Client: The target is excinuclease ABC subunit C from Sphingomonadales, possibly a single domain of it.

Target sequence: MRGGWTYIMTNKPRGVLYVGVTSSLHARVDQHRRGVGSDFCRQYNLRRLVLVERHDHITEAIAREKAIKAWKREWKIRLIEEANPEWRDLFDLTV

Starting minibinder: MRRLRRELRRLRREAERIAKKYPDPDTELAPELVDELFEEIRRAIRRGASRRRIRRLLKALIFIVDWYASMMKRGRGDVERLLRKIRKLRARQ

Predicted complex (target, then binder):
Amino acid sequence: MRGGWTYIMTNKPRGVLYVGVTSSLHARVDQHRRGVGSDFCRQYNLRRLVLVERHDHITEAIAREKAIKAWKREWKIRLIEEANPEWRDLFDLTV
Amino acid sequence: MRRLRRELRRLRREAERIAKKYPDPDTELAPELVDELFEEIRRAIRRGASRRRIRRLLKALIFIVDWYASMMKRGRGDVERLLRKIRKLRARQ
């Protein structure tokens, strides 16, 4: 059982939000940025990675993603702004 | 353990058929994790893992398959049937 990441993509600060889980963060976000990862992300041009949470076990990442998806939009935005108040693209920090 | 291995192979093939029938980039990770977990269980059985460990791995498999079903746009019924079979298998361990 491998680790994983829960992450959030957007198109702009306080824009459209996509919550995802991956075992390969850099590769998956790169797919989104190139428009070949997700129909939703392509449709709304979600190319900015604005939240990253690492988990030792992929099941923890899945549980977190399910929880965040169920939140009100305002709670998702608060989570992002607490960690990344400027909504900076975090892609260059993925290695 | 021979019956368990045989049943797991059958369920793994069923999972593969579902993934081929309903491909979706947004759900792509789920069938990959399902297959990886089937393989992990197969290896554990081959190494003589305890009943407790096998039950834990099946619980993780149930969690992943349930997550897969929750994301399905088409074919949720097929995944839910698979899930029920895995739950029955775990209950027997």

Consultant: All structures and binding effects here are computed predictions, not laboratory measurements.

Client: If we swap in E16R, D26E and R46E, does the binder hold the target any differently?

Consultant: Yes, it is predicted to hold on better. Positions 16 and 46 make no lasting contact before or after. In helix 2, D26 hydrogen-bonds to target S38; the longer E26 still rests against S38 but bonds to the backbone of target D39, despite their shared negative charge. Extra reach may help, though no mutation can be credited alone. This candidate becomes the template.

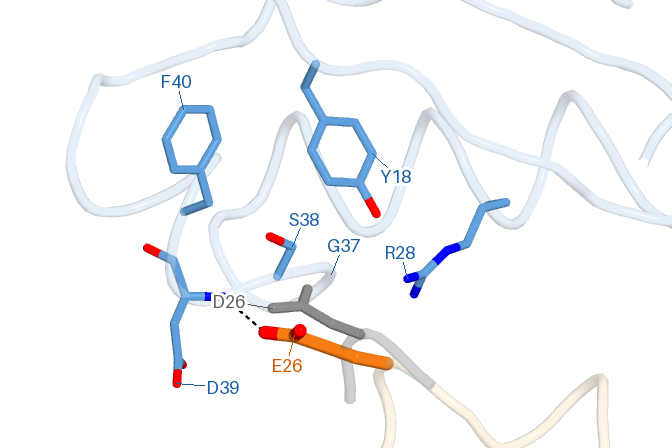
D26E near target Y18, R28, S38 and D39, with the old side chain gray, the new one orange and target residues blue. These views use one predicted model apiece and draw its polar contacts as dashes; the text counts only contacts that most of the models share.

Client: How does E36D compare with the template?

Consultant: It probably underperforms by a wide margin. E36, in helix 2, forms a salt bridge with target R2, and with aspartate the binder has no reliable placement. The charge is unchanged, so the shorter side chain may simply fail to reach. E36 stays.

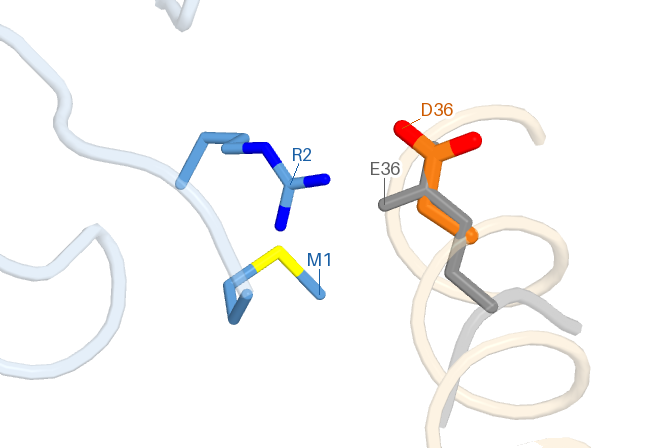
E36D beside target M1 and R2.

Client: Do L37M, F63L and M71L reduce the binder's hold?

Consultant: Yes, the predicted hold is reduced. M37 keeps leucine's contact with target M1, and position 71 stays out of the interface. In helix 3, F63 covers target T59, I62 and A63, whereas L63 reaches only T59. Binder L29 also loses target V21 and T22, though binder E28 gains a salt bridge with target R28. Thinner nonpolar packing may outweigh that gain, and we keep the template.

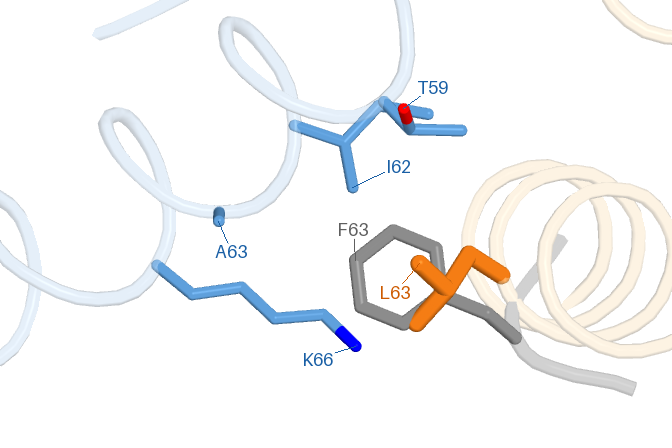
F63L against target T59, I62, A63 and K66.

Client: Does I64T improve binding?

Consultant: No, it is a large predicted regression. I64, in helix 3, lies against target T59, and the threonine candidate finds no dependable binding position. A smaller, polar side chain may weaken that contact or the packing of the binder's own helices. I64 stays.

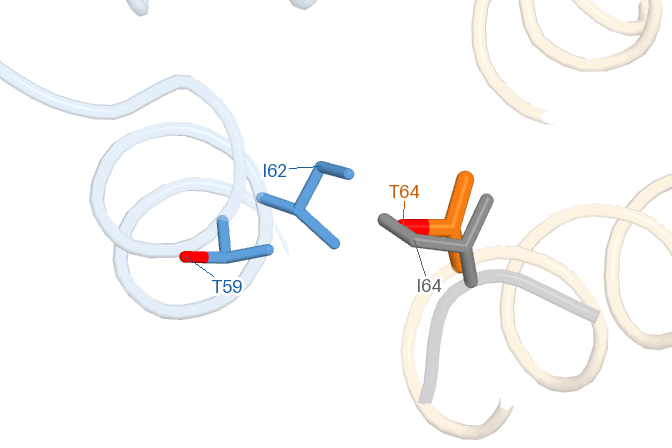
I64T near target T59 and I62.

Client: With P31A swapped in, does the hold change?

Consultant: Yes, the modelled hold is much better. Neither residue at this helix 2 position makes sustained contact with the target, yet binder E26 now leans on target Y18 and hydrogen-bonds to it. Proline lacks a backbone amide hydrogen and can distort a helix, so alanine may let this stretch settle and present its neighbors better. This is the new template.

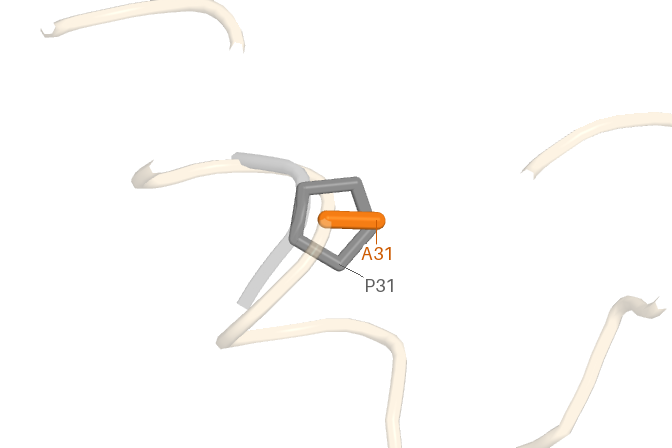
P31A, with no target residue close enough to draw.

Client: How do L33R, D66Y and W67K fare against the template?

Consultant: They probably fall far short, and no convincing complex emerges. In the template, L33 in helix 2 touches target I58. In helix 3, D66 pairs with target K66, while W67 lies across target V21, I62 and K66 and hydrogen-bonds to target E65. The mutations remove a salt bridge partner and put charges against nonpolar surface, and any of them could be responsible. None is kept.

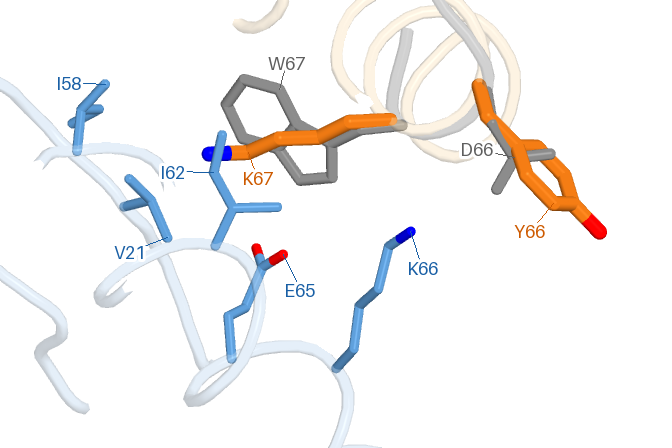
W67K and D66Y laid onto the template's pose, near target V21, I58, I62, E65 and K66.

Client: Does L33Y weaken the hold?

Consultant: Yes, sharply, according to the prediction. Tyrosine keeps leucine's contact with target I58 and adds packing and a hydrogen bond with target R2. However, binder E32 loses its salt bridge to that arginine, and binder W67 loses touch with target K66. The bulkier ring seems to disrupt more than it adds, so L33 stays.

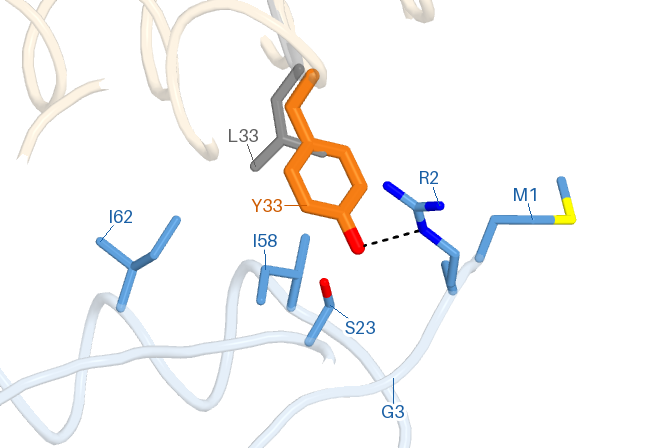
L33Y among target M1, R2, I58 and I62.

Client: Are L29Q, L37Y and F63Y an improvement?

Consultant: No, the computed result is a major regression. L29, in helix 2, nestles against target V21, T22 and I58; glutamine trades that packing for a hydrogen bond to T22 and contact with target R28. Both tyrosines keep the earlier contacts, with Y37 adding target I58 and Y63 adding target A63. Binder E26 gives up target Y18 while gaining a bond to S38, and binder E32 loses target R2. Polar glutamine may suit its patch poorly, but its effect isn't isolated. The template stands.

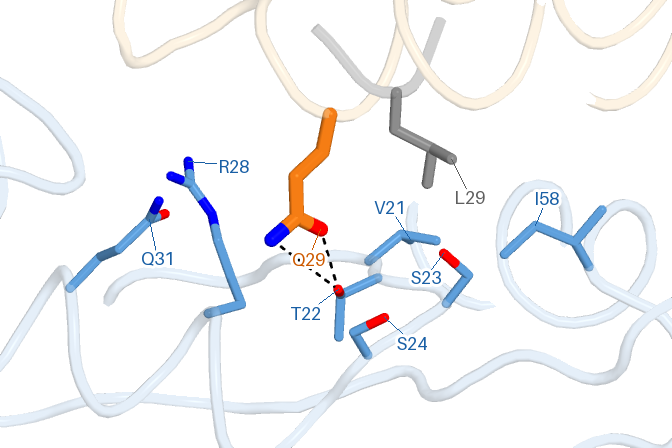
L29Q near target V21, T22, R28 and I58.

Client: If we put in P25R, E26S and W67V, does the binder hold differently?

Consultant: Yes, it is expected to lose much of its hold, with no trustworthy pose. P25, in helix 2, only grazes target R28, V36 and G37. The template's E26 engages target Y18 and S38 and forms a salt bridge with R28. Serine cannot supply that charge, arginine at 25 might repel R28, and valine offers little of tryptophan's surface. These possibilities can't be separated, and all three mutations are dropped.

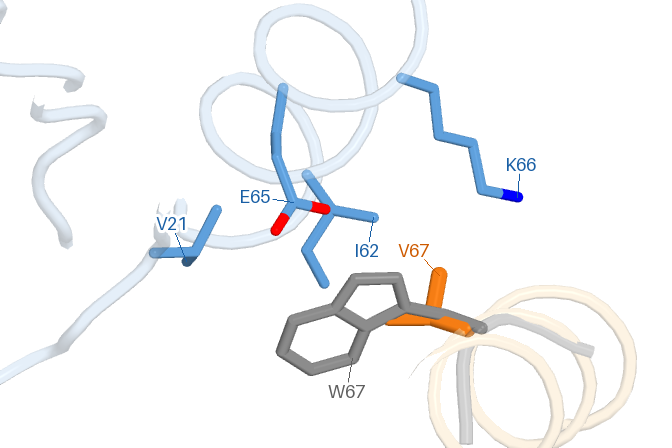
W67V laid onto the template's pose, facing target V21, I62, E65 and K66.

Client: How does E26M measure up?

Consultant: It probably does far worse than the template. Methionine still lies against target Y18 and S38, but the hydrogen bond to Y18 and the salt bridge with target R28 are gone. Similar length apparently cannot substitute for the carboxylate. E26 stays.

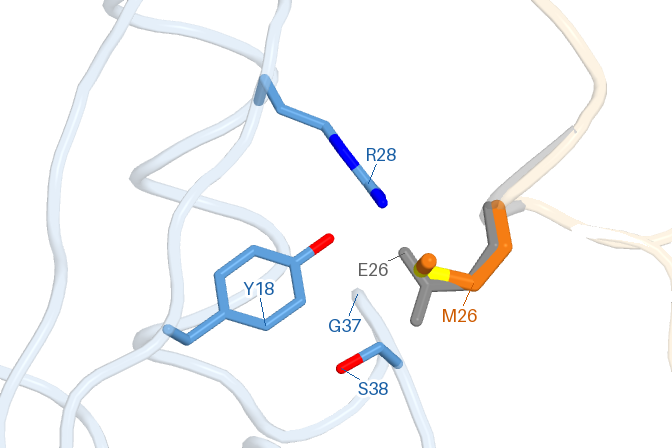
E26M beside target Y18, R28, G37 and S38.

Client: Does W67F loosen the binder's grip?

Consultant: Yes, the predicted grip is greatly reduced. Phenylalanine keeps target V21 and I62, but no longer reaches target K66 and lacks the ring NH that lets tryptophan bond to target E65. Binder L29 also loses target V21. An aromatic ring alone seems insufficient, so we keep W67.

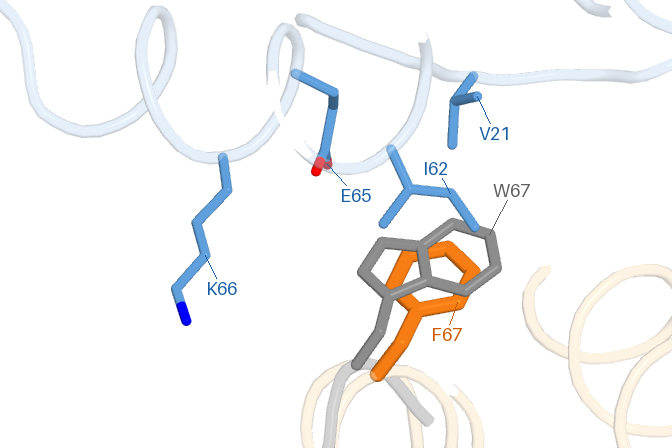
W67F against target V21, I62, E65 and K66.

Client: Is W67L an improvement in binding?

Consultant: No, it is a steep computed regression, and the binder cannot be placed with confidence. Leucine is nonpolar, but offers neither a broad face for target V21, I62 and K66 nor a donor for target E65. As with phenylalanine, both size and hydrogen bonding may matter. W67 remains.

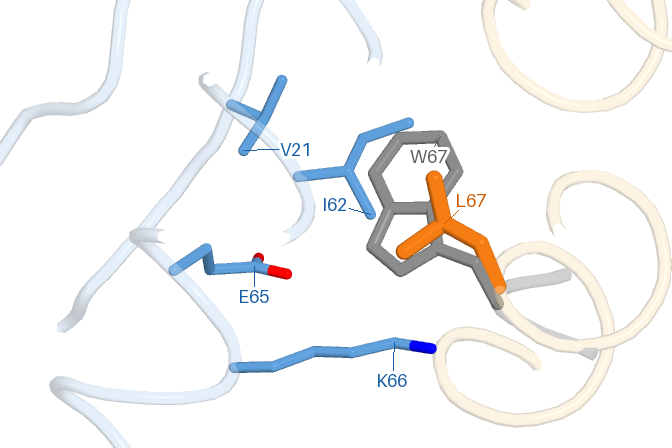
W67L laid onto the template's pose, near target V21, I62, E65 and K66.

Client: Does swapping in E26A change the hold?

Consultant: Yes, it loses hold in the prediction. Alanine only brushes target R28, G37 and S38, giving up glutamate's bonds to Y18 and R28. That again points to the carboxylate, although the contacts don't explain why alanine costs less than methionine. The template is unchanged.

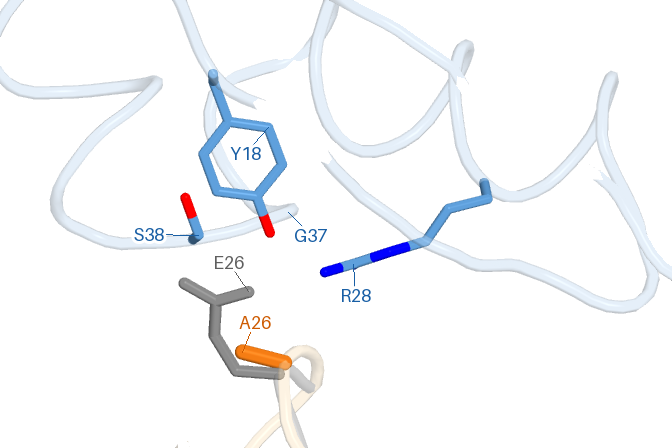
E26A near target Y18, R28, G37 and S38.

Client: How does the candidate with E32L, L37M and W67F compare?

Consultant: It probably trails the template badly, and has no credible bound arrangement. Leucine cannot replace the salt bridge from E32, in helix 2, to target R2, and nothing shows whether M37 still meets target M1. W67F is very costly by itself, so this says little about the other mutations. None carries forward.

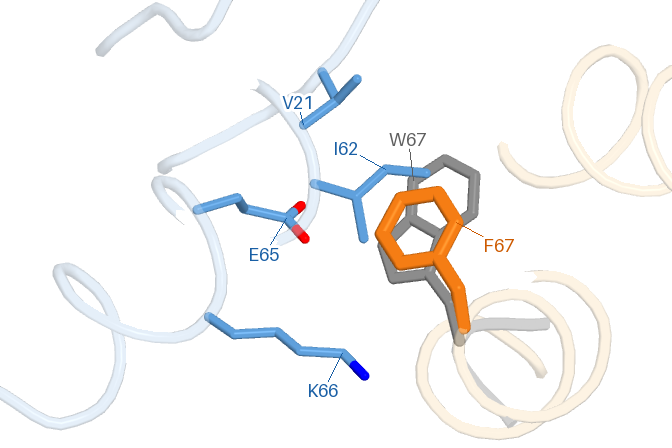
W67F laid onto the template's pose, beside target V21, I62, E65 and K66.

Client: Does E26N reduce the hold?

Consultant: Yes, the modelled hold is weaker. Asparagine hydrogen-bonds to target Y18 and R28, but it is shorter and neutral, losing the salt bridge and the packing against Y18 and S38. Hydrogen bonds alone don't appear to match glutamate's charge and reach. We keep E26.

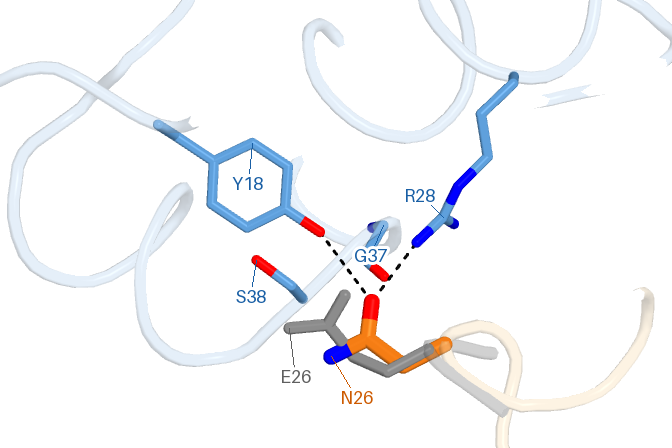
E26N facing target Y18, R28, G37 and S38.

Client: Do P25A, L33F and K73Y improve binding?

Consultant: No, a large regression is predicted, with the binder's position uncertain. P25 has only glancing contacts to lose. Phenylalanine at 33 may crowd the space by target I58, as tyrosine seems to, and K73Y removes the charge with which a binder loop pairs with target D39. The blame can't be apportioned, and the template stays.

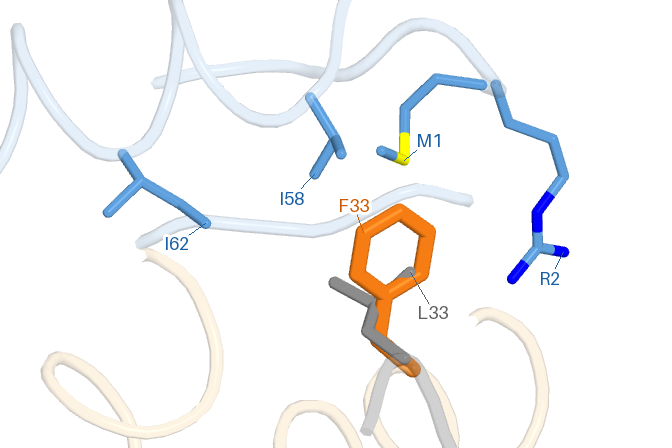
L33F laid out near target M1, R2, I58 and I62.

Client: With L33K, L37A and K73R, does the binder hold any differently?

Consultant: Yes, its predicted hold falls greatly. R73 preserves the salt bridge to target D39, but A37 no longer reaches target M1. K33 gives up target I58 and brings positive charge near target R2, which loses its pairing with binder E32. New contacts from binder E26 to target S38 and binder I64 to target T59 don't compensate. Repulsion and lost packing are both plausible causes, and the mutations are dropped.

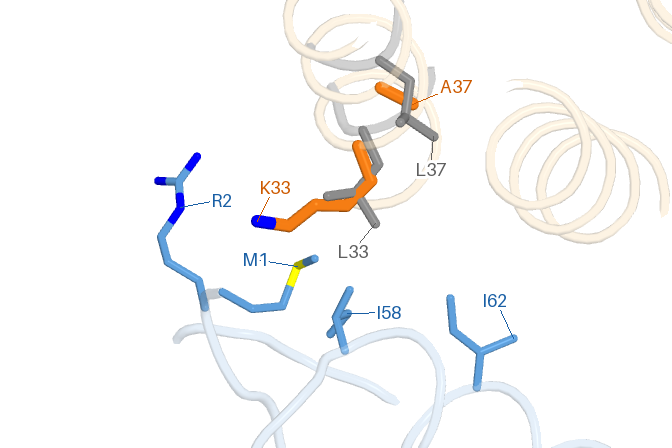
L33K and L37A near target M1, R2, I58 and I62.

Client: Which design comes out best overall?

Consultant: The template carrying E16R, D26E, P31A and R46E. It is predicted to bind far better than the starting design, with a confidently modelled interface.

Final sequence: MRRLRRELRRLRREARRIAKKYPDPETELAAELVDELFEEIRRAIERGASRRRIRRLLKALIFIVDWYASMMKRGRGDVERLLRKIRKLRARQ

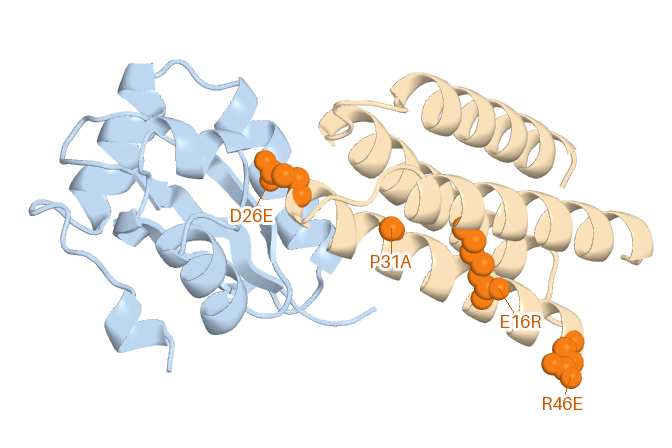
The whole final complex, with the target pale blue, the binder pale orange and side chains that differ from the start as orange spheres.

Client: So what does this target want from a binder?

Consultant: The predictions favor a closely fitted nonpolar center supplied by helices 2 and 3. Tryptophan at 67 covers target V21, I62 and K66 while bonding to E65. Leucines at 29 and 33 meet target I58, with L29 also covering V21 and T22. F63 rests on target T59 and I62, and L37 and I64 on target M1.

Around that center, they favor complementary charges with enough reach: E26 for target R28 and Y18, E32 and E36 for target R2, D66 for target K66, and K73 for target D39. Alanine is preferred to proline at 31, perhaps for helix shape. Single mutations support the choices at 26, 31, 33, 36, 64 and 67; the rest depend on contacts and combined changes.

The predictions argue against shrinking W67, removing the charge at 26, shortening E36, making 64 smaller and polar, or putting a bulky ring or positive charge at 33. An added contact is not expected to pay off if it displaces the packing and salt bridges already there.